Designing a minibinder against a DUF4911 domain-containing protein

The binder covers a surface formed by two helices and their neighbouring loops, where nonpolar side chains lie among charged and polar ones. The target is a DUF4911 domain-containing protein from Candidatus Avacidaminococcus intestinavium, and the binder has 70 residues.

Target sequence: MINSSGIVYAKVQKAEIADVTRIMEGYEHLALVSTINASDGIIKLLGTPDTVADVLLILNNLPFAVEILENFREGE

Starting binder: SNPRKLAIFIYFLKVFFKLAKEKKMSKGEERKLFPVAKKILAKIVKENPGSSPEEIAKLFEKEMKKLLNQ

The predicted pose of the binder on its target:
Amino acid sequence: MINSSGIVYAKVQKAEIADVTRIMEGYEHLALVSTINASDGIIKLLGTPDTVADVLLILNNLPFAVEILENFREGE
Amino acid sequence: SNPRKLAIFIYFLKVFFKLAKEKKMSKGEERKLFPVAKKILAKIVKENPGSSPEEIAKLFEKEMKKLLNQ
């Protein structure tokens, strides 16, 4: 499915949230990372249609578990 | 996107976290070292504009090992 919004939702261990933020913001500012639910480790990565493929590639190459939440809906 | 820059960044992440694991670094130590590692990578990229991502990664690893081995 083409990601036309540039938004990715992911679940990581709570301890890894800061590292995801540093990685995404520390090189080319590929995405703005915000925490949806800190205790559940749910984060929102706000990229663009032009950066989202890079965001996903990086997420899939991190040395810790990252679960992409393809059907996540905020506020529910 | 710039495929070379992205490949360099992916290799950088793999090398950085590999070395952190080998040295049994805490999360706090990794977070303090990460910006230093980014500066080292930036210098290597600037000094080696024609080098492949693999060559950049080897240079990065060499410099990081110097830093970590004192």
């Amino acid at each position: 499915m083409i990601n036309s919004s540039g938004i990715v939702y992911a679940k990581v261990q709570k301890a890894e949230i800061a590292d995801v933020t540093r990685i995404m913001e520390g090189y080319e500012h590929l995405a703005l990372v915000s925490t949806i639910n800190a205790s559940d480790g749910i984060i929102k990565l706000l990229g663009t249609p032009d950066t989202v493929a890079d965001v996903l590639l990086i997420l899939n190459n991190l040395p810790f578990a990252v679960e992409i939440l393809e059907n996540f809906r905020e506020g529910e | 996107s710039n495929p070379r820059k992205l490949a360099i960044f992916i290799y950088f992440l793999k090398v950085f976290f590999k070395l952190a694991k080998e040295k049994k670094m805490s999360k706090g130590e990794e977070r303090k070292l990460f910006p230093v590692a980014k500066k080292i990578l930036a210098k290597i990229v600037k000094e080696n504009p024609g080098s492949s991502p693999e060559e950049i990664a080897k240079l990065f690893e060499k410099e990081m090992k110097k830093l970590l081995n004192q």

Every structure and effect here comes from computer prediction, not measurement. Each round edits the baseline, meaning the best design so far, and is compared with it. Edited positions always belong to the binder.

1. L13, in the binder's first helix, rests against target I23. What does L13V do to the interaction?

Result: It is predicted to loosen it, and the binder has no reliable placement. The shorter valine may cover I23 too poorly in this starting design.

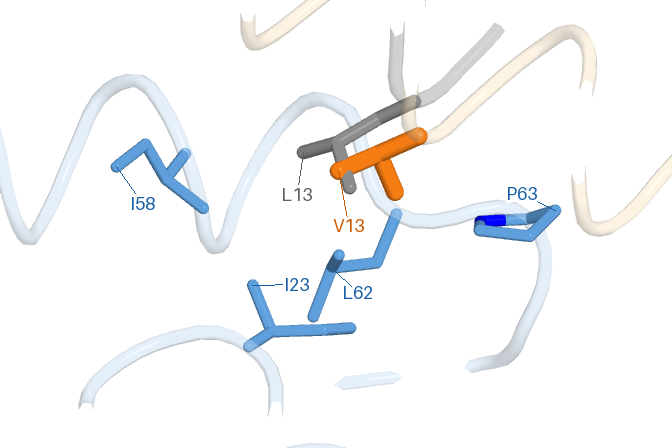
L13V beside target I23, I58, L62 and P63, with the old side chain gray, the new one orange and target residues blue. These views use one predicted model apiece and draw its polar contacts as dashes; a bond that most other predictions lack is treated as absent in the text.

2. Binder L6 touches target D54, L57 and I58, I10 touches I58 and N61, and L13 meets I23. In the second helix, K38 hydrogen-bonds to the target's G26 backbone. Is a variant with L6K, I10Y, L13K and K38R worth pursuing?

Result: No, it is predicted to bind worse, and its position is uncertain. Lysines probably suit these largely nonpolar contacts badly, though no edit is isolated.

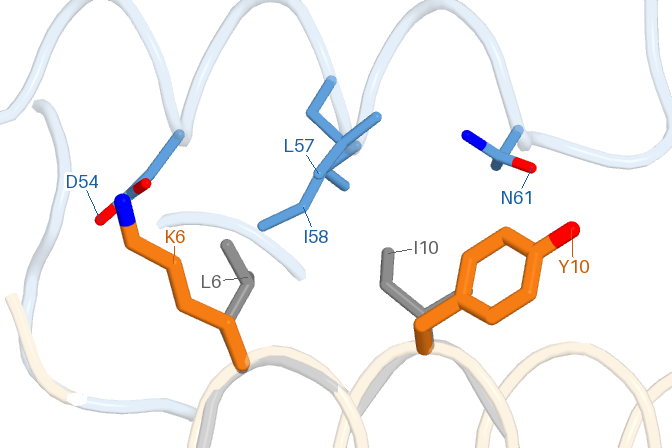
L6K and I10Y, overlaid on the earlier pose, near target D54, L57, I58 and N61.

3. Binder R31 forms a salt bridge with target D19, hydrogen-bonds to the A15 backbone and lies against R22. Is a variant combining R31K with L6I, L13Q and K38S, at the contacts just described, a better binder?

Result: No, it is a poorer one in the prediction, with no trustworthy pose. Altered packing and lost hydrogen bonds could both contribute.

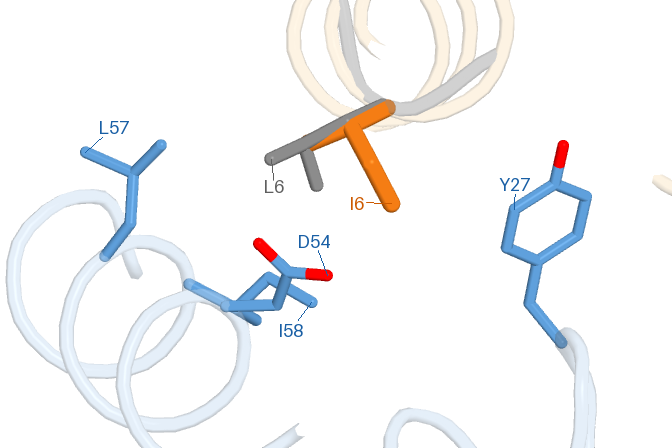
L6I, overlaid on the earlier pose, near target Y27, D54, L57 and I58.

4. In the first helix, F9 lies against target I23, Y27 and I58, and F17 against I23 and P63. How do F9Y and F17Y rate together?

Result: Strongly beneficial, the prediction says, and both enter the baseline. The rings keep their partners, while Y9 also touches G26 and hydrogen-bonds to the I23 backbone. That bond may anchor the helix, although this round cannot divide the credit.

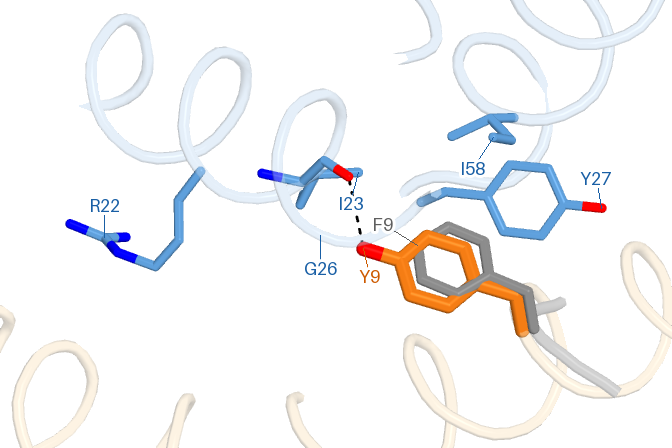
F9Y among target R22, I23, G26, Y27 and I58.

5. F34, in the second helix, leans on target R22. Does F34I retain less affinity than the baseline?

Result: Yes, far less is predicted. I34 still reaches R22, but binder K38 stops packing against G26. A flat ring probably covers arginine better than a small branched side chain does.

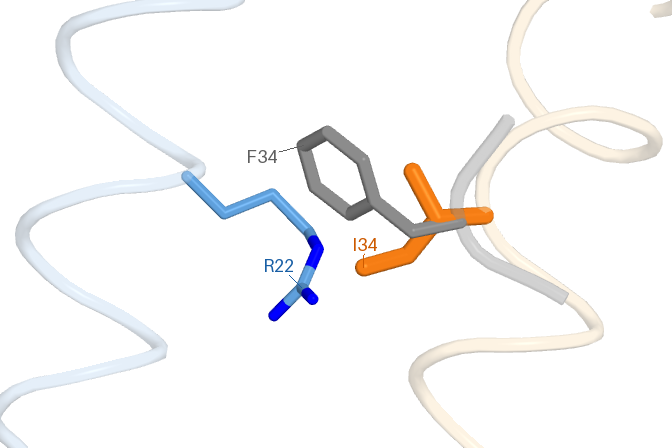
F34I beside target R22.

6. Binder K5 touches target Y27 and forms a salt bridge with E28. Y9 bonds to the I23 backbone, R31 lies against R22, and K38 bonds to G26. What do K5R, Y9R, R31K and K38L do to the interaction?

Result: They are predicted to loosen it greatly, leaving no dependable binding mode. Replacing the ring at 9 with a charge among nonpolar residues is one plausible cause.

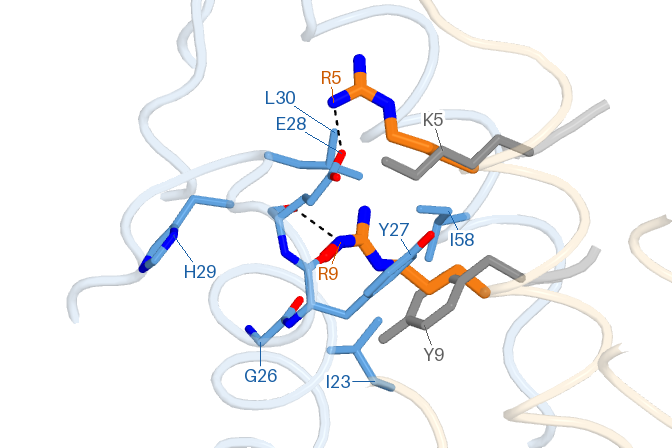
Y9R and K5R near target I23, G26, Y27, E28 and I58.

7. With K5 paired to target E28 and Y9 bonded to the I23 backbone, is K5R plus Y9F worth pursuing?

Result: No, predicted binding is much worse, and the model cannot settle on a placement. Arginine keeps the charge, whereas phenylalanine lacks the bonding hydroxyl, making Y9F the likelier cause.

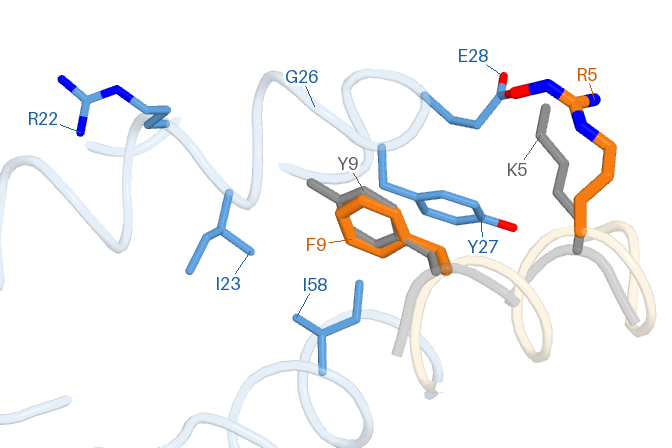
Y9F and K5R near target I23, G26, Y27, E28 and I58.

8. L6 now touches target Y27, D54, L57 and I58, with a backbone hydrogen bond to Y27, while L13 meets I23. Do L6E and L13Y make a better binder?

Result: No, a far poorer one is predicted, with an unresolved pose. Glutamate may be repelled by D54, and tyrosine may crowd I23.

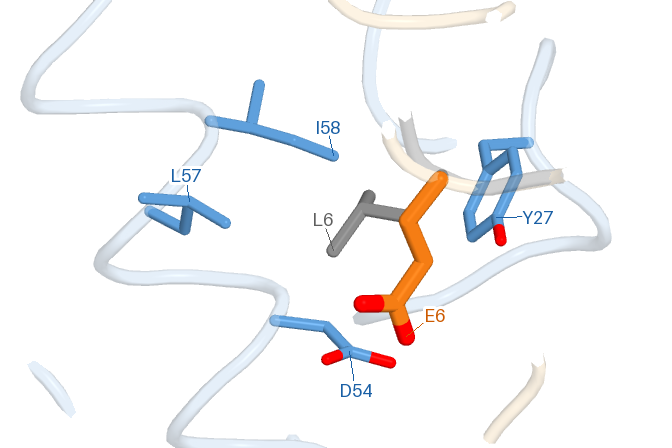
L6E, overlaid on the earlier pose, near target Y27, D54, L57 and I58.

9. Y9 bonds to the target's I23 backbone, and K14, in the same helix, touches and hydrogen-bonds to target N61. How does Y9F with K14R rate?

Result: Very harmful, by prediction. R14 keeps a bond to N61 but packs less, and binder I10 loses L57. F9 keeps its packing without the hydrogen bond, which again casts suspicion on the missing hydroxyl.

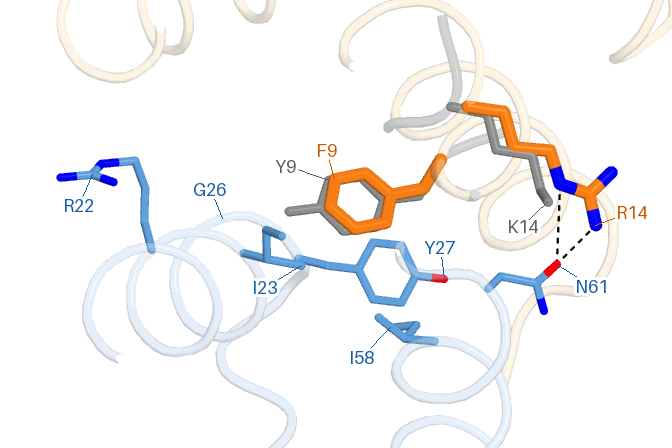
Y9F and K14R near target I23, G26, Y27, I58 and N61.

10. Binder F34 rests on target R22. Does F34W retain less affinity?

Result: No, it is predicted to hold more, and W34 joins the baseline. It spans R22 and I23, while binder Y17 gains packing and a hydrogen bond with D19, and R31 eases off R22. Together with round 5, this suggests that a broad aromatic face suits the spot.

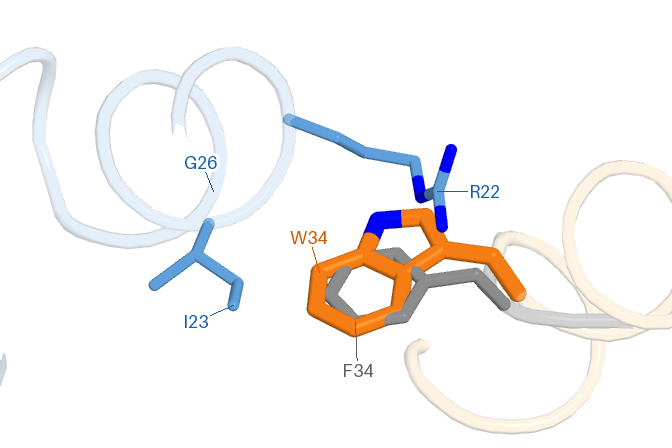
F34W beside target R22, I23 and G26.

11. Y9 still lies among target I23, G26, Y27 and I58, bonded to the I23 backbone. What does Y9F alone do to the interaction?

Result: It loosens it greatly in the model. The ring keeps its neighbours, but the hydrogen bond disappears and binder Y17 loses D19. This isolates the hydroxyl, which probably helps position the whole helix.

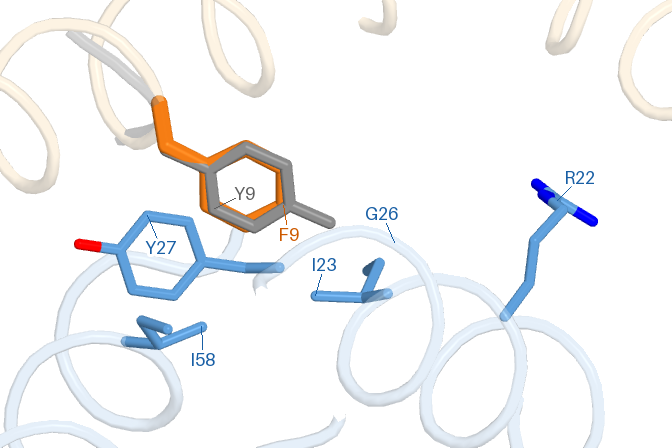
Y9F among target R22, I23, G26, Y27 and I58.

12. Binder N2, in the opening loop, grazes target Y27. K5 pairs with E28, L6 sits against Y27, L57 and I58, and K38 bonds to G26. Is a variant with N2S, K5L, L6Q and K38R worth pursuing?

Result: No, it is expected to bind much worse, and no convincing pose emerges. Polar glutamine in leucine's place is a possible cause, untested alone.

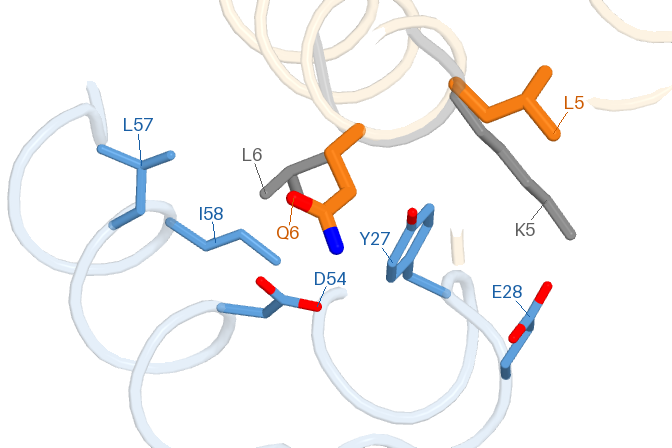
L6Q and K5L, overlaid on the earlier pose, near target Y27, E28, D54, L57 and I58.

13. Binder S1 brushes target D54, and R31 brushes R22. L13 meets I23, while Y17 bonds to D19 and touches I23 and P63. Do S1H, L13S, Y17M and R31W give a better binder?

Result: No, a much poorer one is predicted. M17 reaches F64, W31 packs against R22, and binder E30 pairs with R22. However, the D19 bond vanishes and Y9 loses I58. Those losses, or the small serine against I23, may outweigh the gains.

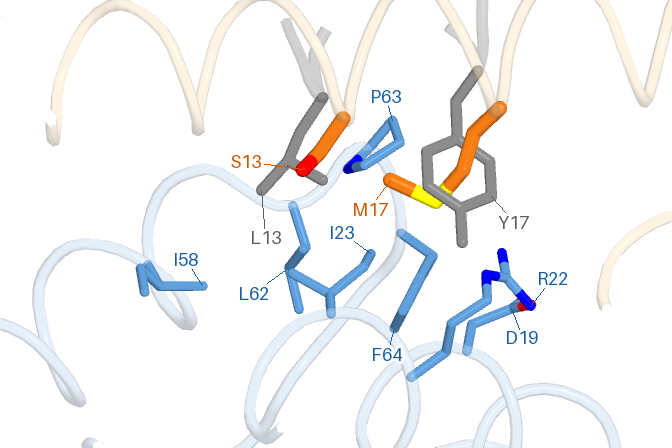
Y17M and L13S near target D19, R22, I23, P63 and F64.

14. Binder K14 lies against target N61. How does K14Q rate?

Result: Neutral, most likely, for predicted binding, so the baseline stands. Q14 hydrogen-bonds to the N61 backbone and binder S1 to D54. These bonds may merely replace ones made with water.

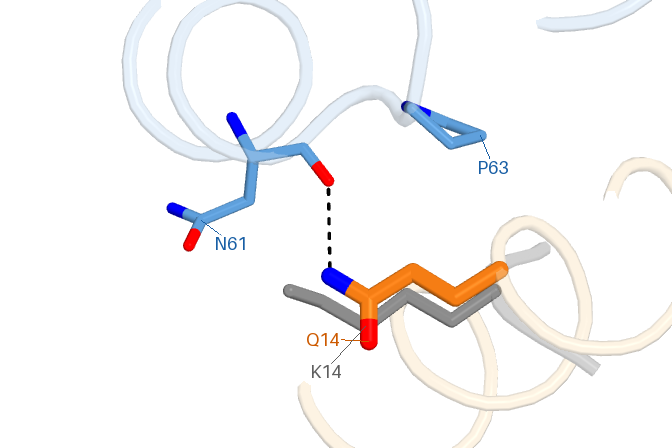
K14Q near target N61 and P63.

15. K5 touches target Y27 and pairs with E28, L13 meets I23, and K14 meets N61. Binder Y11 has no lasting target contact. Does a variant with K5G, Y11L, L13V and K14Q retain less affinity?

Result: No, it is predicted to hold more, and all four edits are carried forward. G5 gives up the salt bridge and only grazes Y27, L11 stays clear of the target, V13 touches I23, and Q14 bonds to the N61 backbone. The contacts do not explain the gain. Valine, unfavourable in round 1, may be tolerated now that other residues have changed.

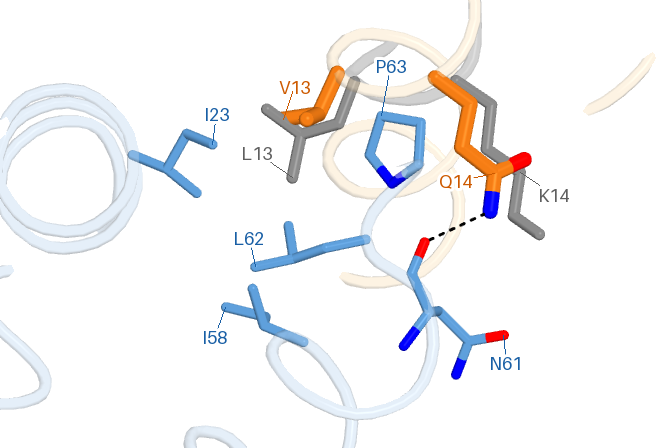
L13V and K14Q near target I23, I58, N61, L62 and P63.

16. L6 contacts target Y27, D54, L57 and I58, while E30, in the second helix, sits near the like-charged target D19. What do L6T and E30M do to the interaction?

Result: They are predicted to loosen it sharply, and the pose becomes uncertain. Removing a repulsion would ordinarily help, so the small, polar threonine is the likelier cause.

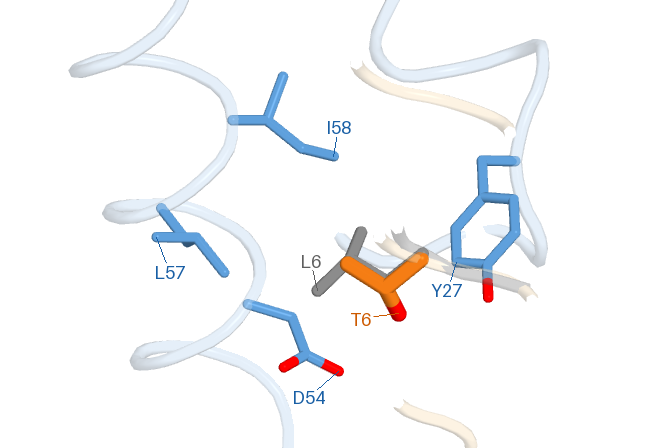
L6T, overlaid on the earlier pose, near target Y27, D54, L57 and I58.

17. S1, at the binder's tip, makes glancing contact with target D54. Is S1K worth pursuing?

Result: Not for binding, which is predicted to be about unchanged, so S1 stays. K1 only skims D50, and Y9 loses contact with I58. The tip is probably too mobile to matter much.

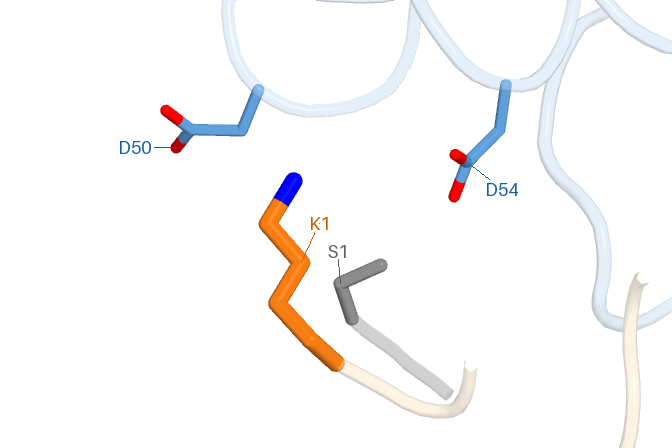
S1K near target D50 and D54.

18. L6 lies among target Y27, D54, L57 and I58. Does L6F make a better binder?

Result: No, a far poorer one is predicted. F6 keeps those partners and the backbone bond to Y27, and binder K27 gains A15, but I10 loses I58. The bulkier ring may push the helix out of its close fit.

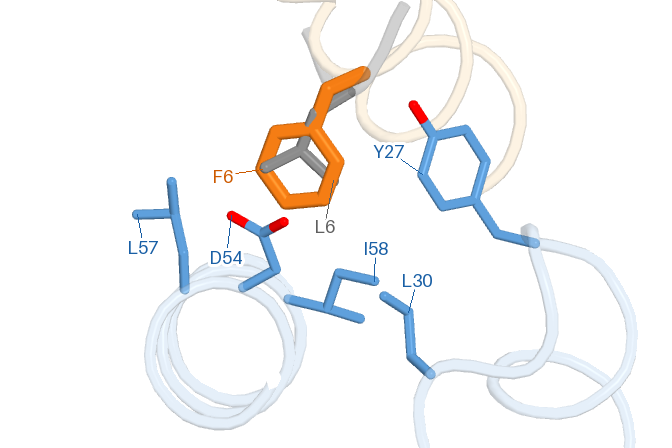
L6F among target Y27, L30, D54, L57 and I58.

The best design comes from round 15 and carries K5G, F9Y, Y11L, L13V, K14Q, F17Y and F34W. Its modelled interface is confident, and it is predicted to bind far better than the start.

Final binder: SNPRGLAIYILFVQVFYKLAKEKKMSKGEERKLWPVAKKILAKIVKENPGSSPEEIAKLFEKEMKKLLNQ

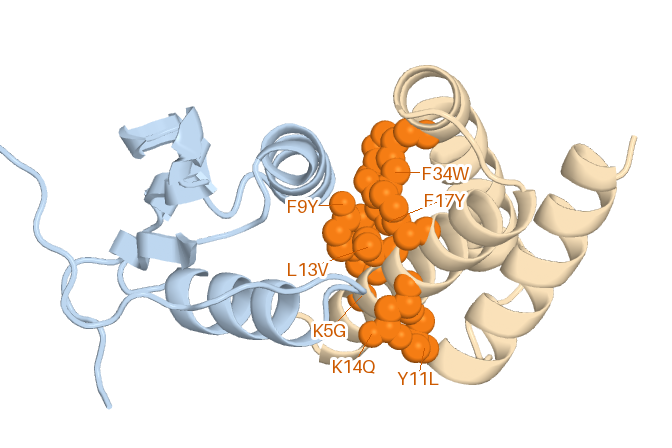
The final complex, with the target pale blue, the binder pale orange and side chains that differ from the start as orange spheres.

What does this target want from a binder? The predictions favor nonpolar cover over target I23, Y27, L57 and I58, supplied by binder L6, Y9, I10 and V13. Position 9 calls for tyrosine, whose hydroxyl reaches the I23 backbone, and position 6 for leucine, since every variant replacing it fared worse. Tryptophan at 34 covers target R22 and I23. Tyrosine at 17 bonds to D19 and R22 while touching I23 and P63, although it was never tested alone.

Around this core, binder K27 pairs with target D19, K38 bonds to the G26 backbone, and position 14 accepts lysine or glutamine beside N61. The salt bridge to E28 appears dispensable. The predictions argue against removing the hydroxyl at 9, a bulky ring at 6 and a small branched residue at 34. Less directly, they discourage charged or polar replacements at 6 and 13.